Client: My target is a PEP-CTERM sorting domain-containing protein from unclassified Synechococcales, possibly just one domain of it. How does the starting 65-residue minibinder sit on it?

Target: MISSGEFTETFVTSARVGGRSTYELGVLNPQNHLLPDRQAQFAWVSGQVVNFSLEYDGSVVKYSVGNQLLSTTTFSGRATDLFIRTRAANQSSIRLGNLMLTDATGALSIANTGSAGSDDSDIDYVRLQGLTGPFTITGSSVMSWTGTAPTQSALIYQFKVGTSTAVPEPASLAAIALIGAAGLNLRRRSL

Starting design: MKLLEEFYAKTSSKEVLIELFKEDDEYILEVYIRDKDTGKVRIITFITNSEKRMRKAAKEVLELI

Co-folded model of the target and the binder:
């Protein structure tokens, strides 16, 4: 986590390989990932492109992966941050592409992300800040592995939605002028 | 956190600042995107243990603007 102790999760979505005895897709209470609020199975095929979407309006979570839809009203409240977490281990990879965040101010294309593991796990994060209202994030996922399919959370992507007070500071004072103080909750470098 | 490199770009509608950092064993890409029409700024942060993946993400950000 970039800022320890500064992020409070409202809900988490998960998509993972090898959860047949539990779940492959979930909308989770951050306090208990073992008992999902909503869950489903998903038949992952190595190398297959699977589209996903996550929509949250402050009261309703809608999470689609392929033809599966998980919808719940269990979680509510303002969200300021979205983390995209990927993990891959055991000769596997997860790639997220065609990422687009859409909200009241329009659409924002996000660079591809993902993880690729071998004997050790690989974990990557993308953090999106400044959420102020309803949003949708869409994209495509590719889960790939060789040999036996990974299990549990060894090959997974998650969306963690919540609130944070920590804000990155630009390294350059000229860049701060570019960004403008009125439009951001930005902390300056110490003087 | 150590600044490695910084890029600035703009289009007709957006200004973009990209900063590449290293902190301990992590590589961090911070992207600031300002909408010229509204003045609103979005912040996107990528965190990886691979300088190669960080730099690939930075190139892709530049291609997307």
């Amino acid at each position: 986590m970039i800022s320890s102790g500064e992020f409070t999760e409202t809900f988490v979505t998960s998509a993972r390989v090898g959860g047949r005895s539990t779940y492959e897709l979930g909308v989770l209470n951050p306090q208990n990932h073992l008992l999902p609020d909503r869950q489903a199975q998903f038949a992952w095929v190595s190398g297959q492109v699977v589209n996903f979407s996550l929509e949250y309006d402050g009261s309703v979570v809608k999470y689609s992966v392929g033809n599966q839809l998980l919808s719940t009203t269990t979680f509510s409240g303002r969200a300021t941050d979205l983390f995209i977490r990927t993990r891959a281990a055991n000769q596997s990879s997860i790639r997220l592409g065609n990422l687009m965040l859409t909200d009241a101010t329009g659409a924002l294309s996000i660079a591809n992300t993902g993880s690729a593991g071998s004997d050790d796990s690989d974990i990557d994060y993308v953090r999106l800040q400044g959420l102020t209202g309803p949003f949708t994030i869409t994209g495509s996922s590719v889960m790939s592995w060789t040999g036996t399919a990974p299990t549990q959370s060894a090959l997974i992507y998650q969306f963690k939605v919540g609130t944070s007070t920590a804000v990155p500071e630009p390294a350059s004072l000229a860049a701060i002028a570019l960004i403008g103080a009125a439009g951001l909750n930005l902390r300056r470098r110490s003087l | 956190m150590k600044l490695l490199e910084e890029f600035y770009a703009k289009t007709s509608s957006k200004e973009v600042l990209i900063e590449l950092f290293k902190e301990d064993d992590e590589y961090i890409l911070e992207v600031y995107i300002r909408d010229k029409d509204t003045g609103k700024v979005r912040i996107i942060t990528f965190i990886t243990n691979s300088e190669k993946r960080m730099r690939k993400a930075a190139k892709e950000v530049l291609e997307l603007i």

Consultant: All structures and binding effects here are computed predictions, with no laboratory measurement behind them. The binder's fourth strand pairs with a target strand, I43, T45 and I47 forming backbone hydrogen bonds to the target's Q129, R127 and Y125. The binder's helix lies against target residues 109 to 112, while its other strands meet the target's C-terminal stretch. This design is our initial baseline.

Client: What about Y8F? Y8, in the binder's first strand, has no lasting target contact.

Consultant: Predicted binding is about the same, so the baseline stays. F8 makes no lasting contact either, which suggests the hydroxyl matters little here.

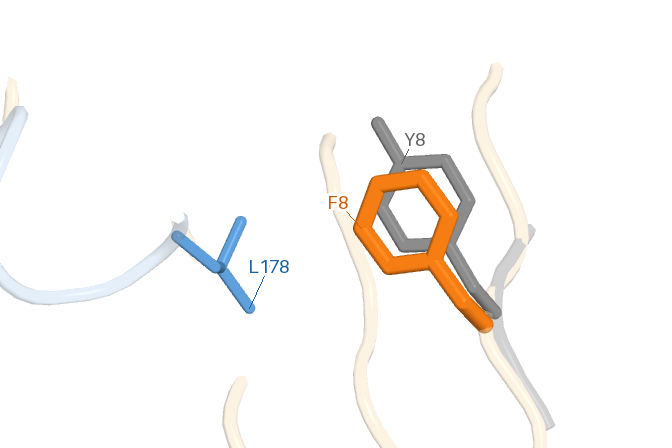
Y8F near target L178, with the old side chain gray, the new one orange and target residues blue. In every panel, a dashed line is a polar contact in that particular model; the text follows the consensus of the predictions, so the two can differ.

Client: And E6A+I43L+T45V? E6 grazes target S172, I43 and T45 belong to the paired strand, and I43 also rests against target Q129 and P168.

Consultant: That mutant is a much poorer predicted binder. The strand's hydrogen bonds survive, but the binder moves, its E19 leaving target A171 and its E30 leaving target P168. No single change can be blamed.

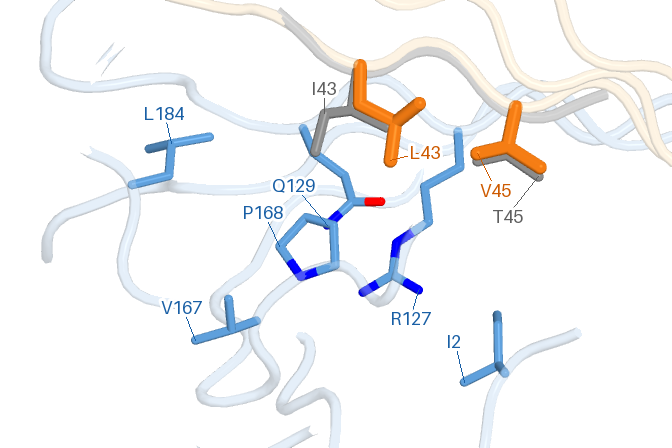
I43L and T45V with target R127, Q129 and P168.

Client: How about R42P? In the fourth strand, R42 forms a salt bridge with target D103, hydrogen-bonds to T105 and touches L108.

Consultant: The result is a far poorer predicted binder, with no reliable placement on the target. Proline lacks an amide hydrogen and restricts the backbone, so it probably distorts the pairing strand.

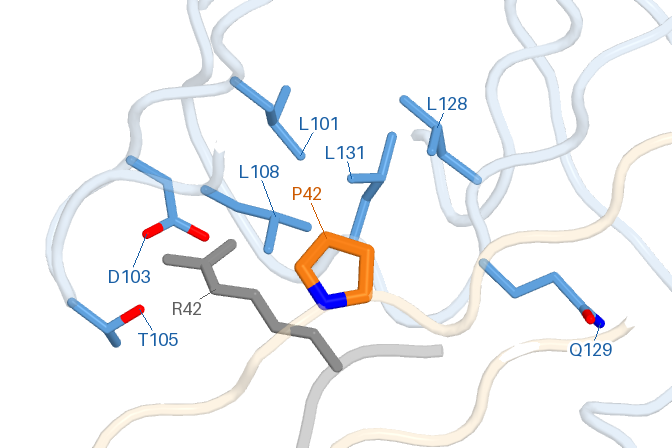
R42P with target D103, T105 and L108.

Client: What does L64S do? L64, on the binder's helix, lies against target S109, I110 and A111.

Consultant: It gives a poorer predicted binder. S64 loses those contacts and the binder shifts. Serine is presumably too small and polar to cover this largely nonpolar patch.

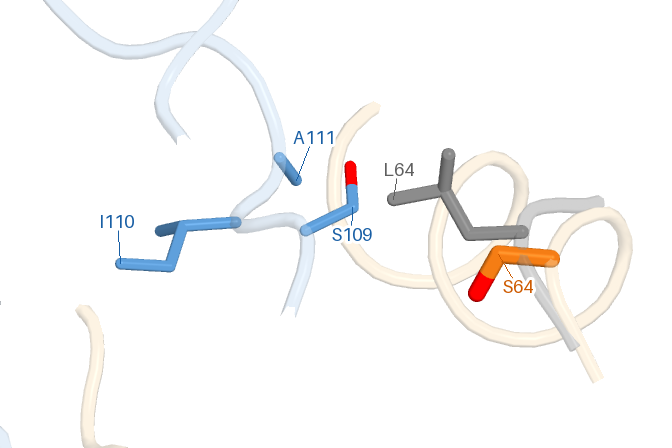
L64S with target S109, I110 and A111.

Client: And T45I? T45 bonds to target R127 through its backbone.

Consultant: This is a poorer predicted binder. I45 keeps the bond and adds side-chain contact with R127, but binder E19 loses target A171 as the binder moves. Both valine and isoleucine remove the hydroxyl, so this site may prefer a small polar residue.

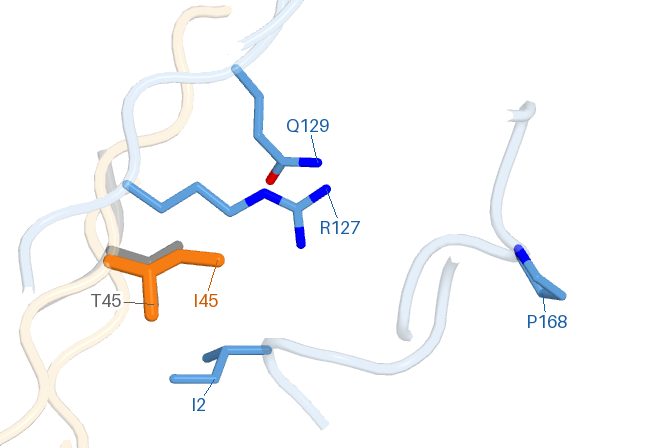
T45I with target I2, R127 and Q129.

Client: What about E60Q? From the helix, E60 touches target A111 and N112 and hydrogen-bonds to the N112 backbone.

Consultant: E60Q is a better predicted binder and becomes the baseline. Q60 keeps those contacts and adds a hydrogen bond to N112, likely because its amide can donate as well as accept. The binder also shifts away from target A171 and toward I176.

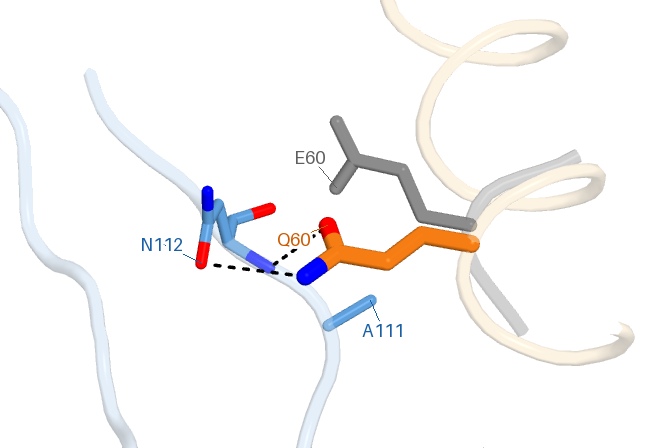
E60Q with target A111 and N112.

Client: How does E5R+E6R+R53F fare? In the first strand, E5 now forms a salt bridge with target R188, which E6 grazes. On the helix, R53 bridges target D122 and D124.

Consultant: It is a much poorer predicted binder, with no dependable bound arrangement. Two arginines near the target's R188 could repel it, and phenylalanine cannot neutralize the aspartates. Either or both could be responsible.

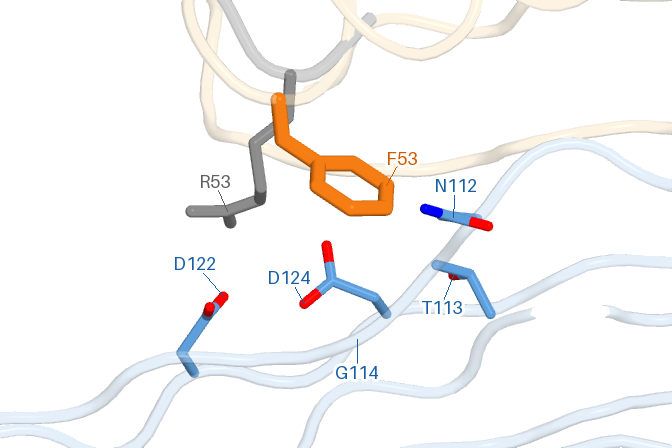
R53F with target N112, D122 and D124.

Client: And K14Y? K14, in the second strand, has no stable target contact.

Consultant: We get a poorer predicted binder. Y14 finds no partner either, while the binder slips off target I176 and regains A171. The contacts don't explain the decline.

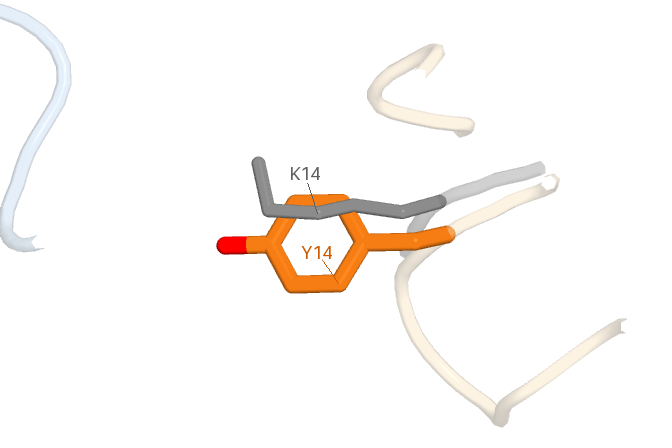
K14Y, with no target residue close enough to draw.

Client: What happens with I47T? I47 pairs with the backbone of target Y125.

Consultant: The mutant is a poorer predicted binder. T47 keeps the pairing, but the binder shifts and its I43 loses side-chain contact with target Q129. A larger nonpolar residue may be better suited beside the aromatic Y125.

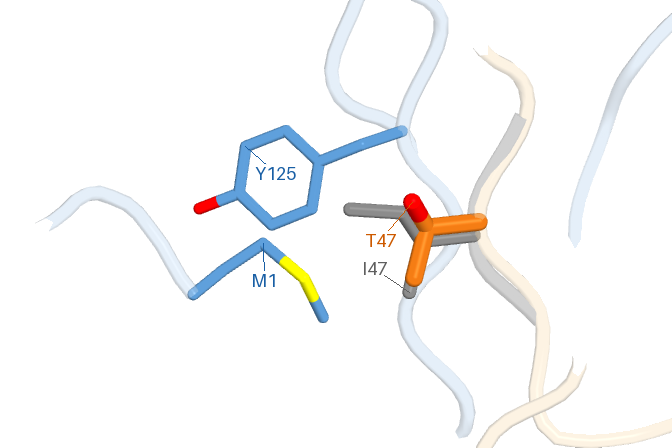
I47T with target M1 and Y125.

Client: What about E15N+R42L+R53K? E15, in the second strand, brushes target G180. R42 still engages target D103, T105 and L108, and R53 the two aspartates.

Consultant: Together they make a better predicted binder, our new baseline. N15 touches target I176, L42 trades the arginine's contacts for target G130, and K53 keeps both salt bridges. The credit can't be divided, but the D103 bridge appears dispensable, which supports a backbone explanation for the proline result.

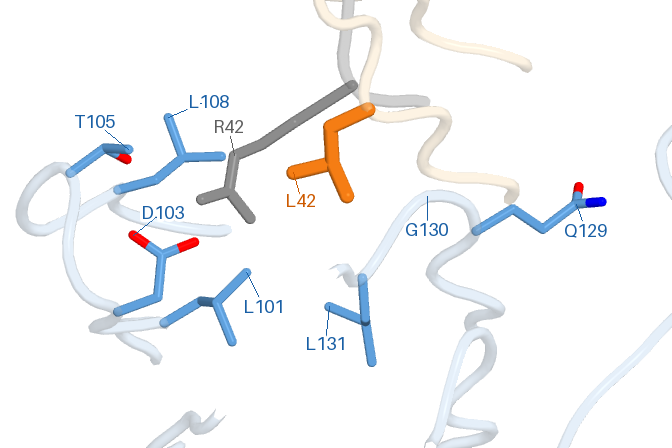
R42L with target L101, D103, T105, L108 and G130.

Client: And I43Y? In this baseline, I43 offers only its backbone bond to target Q129.

Consultant: It is neither a better nor a poorer predicted binder, so it isn't kept. Y43 retains the bond and reaches target Q129, V167 and P168 with its side chain. There seems to be room for a ring, but no net benefit as contacts elsewhere rearrange.

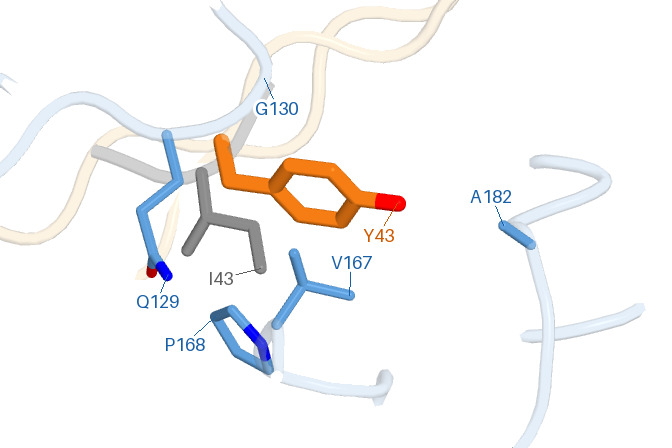
I43Y with target Q129, V167 and P168.

Client: How about F7Y+I44M+I47L? F7, in the first strand, contacts target L186 and R188. I44 rests on target L128, and I47 both pairs with and touches target Y125.

Consultant: A far poorer predicted binder results, with no convincing position on the target. Two strand-favoring, beta-branched isoleucines go at once, which may destabilize the pairing strand, though F7Y could contribute too.

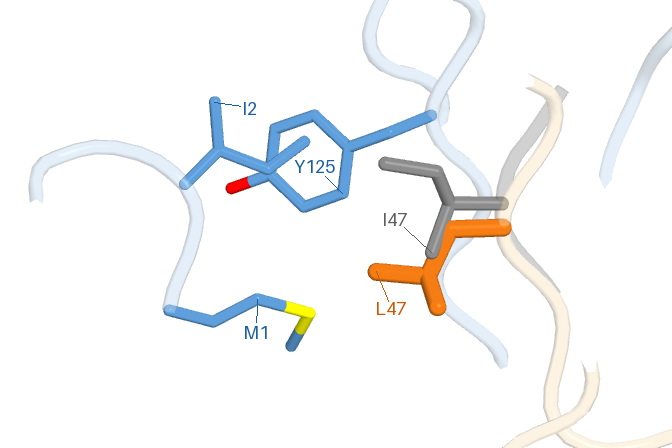
I47L with target M1, I2 and Y125.

Client: What does V41I do? V41, early in the fourth strand, currently touches target L173.

Consultant: It yields a better predicted binder and is carried forward. I41 meets target A181 and L184 instead, and the shift brings binder L17 onto target I179. The extra carbon probably fits this hydrophobic stretch more fully while keeping the beta branch.

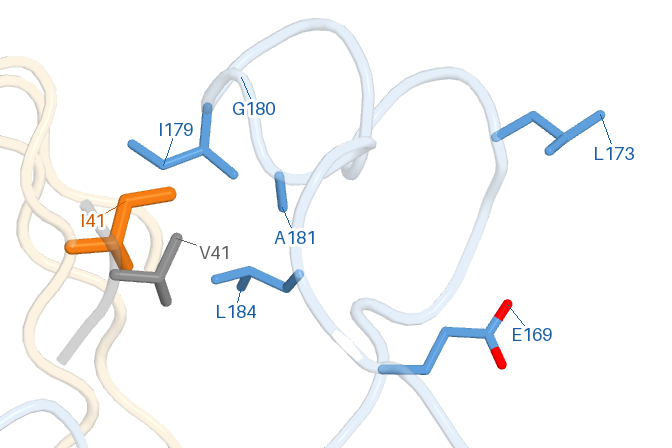
V41I with target L173, A181 and L184.

Client: And E19F+E26I+I43V? E19, in the second strand, now touches target P170 and A171, bonds to the A171 backbone and forms a salt bridge with R189. E26, in the third, grazes target M1. I43 pairs with target Q129 and contacts V167 and P168.

Consultant: Predicted binding is essentially unchanged, and the baseline stands. F19 only skims target A171 and A175, I26 has no lasting contact, and V43 keeps just the backbone bond. The lost contacts may matter little, or the changes may offset one another.

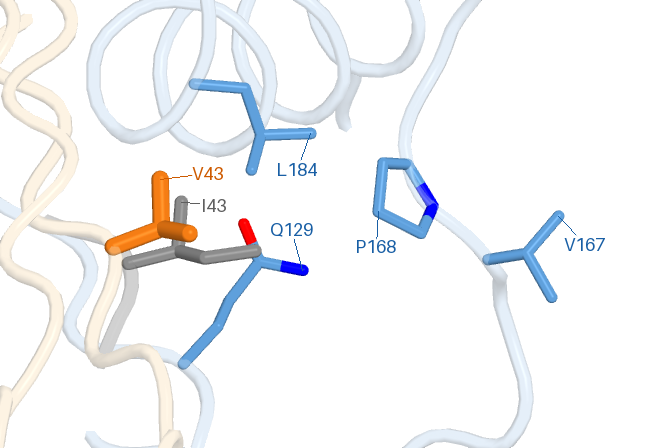
I43V with target Q129, V167 and P168.

Client: What about I28K? I28, in the third strand, has no persistent target contact.

Consultant: That one is a poorer predicted binder. K28 has none either, and the binder moves, its L3 leaving target A171 and its Y8 leaving target L178. Lysine might disturb the binder's own sheet, but the contacts give no clear cause.

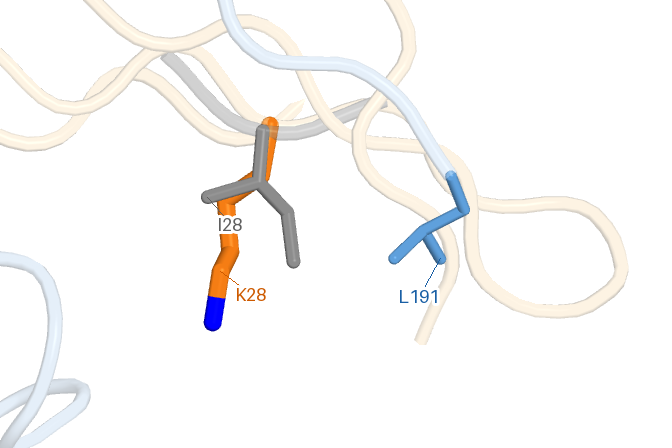
I28K near target L191.

Client: Which design comes out best overall?

Consultant: The one carrying E15N+V41I+R42L+R53K+E60Q. It is a much better predicted binder than the start, with a confidently modelled interface.

Final design: MKLLEEFYAKTSSKNVLIELFKEDDEYILEVYIRDKDTGKILIITFITNSEKKMRKAAKQVLELI

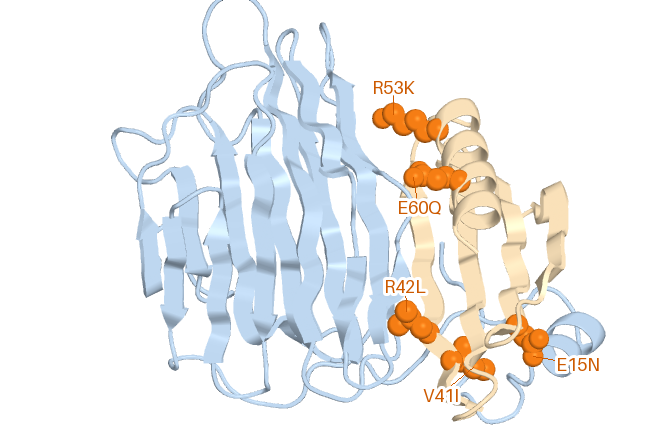
The whole final complex, with the target pale blue, the binder pale orange and side chains that differ from the start as orange spheres.

Client: So what does this target want from a binder?

Consultant: The predictions favor an intact edge strand, with binder positions 43, 45 and 47 pairing to target Q129, R127 and Y125. Threonine is preferred at 45 and isoleucine at 47, while 43 also tolerates tyrosine. Nonpolar binder side chains surround that pairing: I41 against target A181 and L184, L42 against L101 and G130, I44 against L128, and F46 against A111 and V126.

On the binder's helix, they favor a positive charge at 53 for target D122 and D124, glutamine at 60 for N112, and leucine at 64 for S109 to A111. Contacts with the target's C-terminal stretch rearrange often, so individual ones deserve less trust.

Avoid proline in the pairing strand, isoleucine at 45, and small polar residues at 47 or 64. Be wary of swapping binder salt-bridge partners for like charges or hydrophobes, and don't assume that positions without target contacts, such as 14 and 28, are free to change.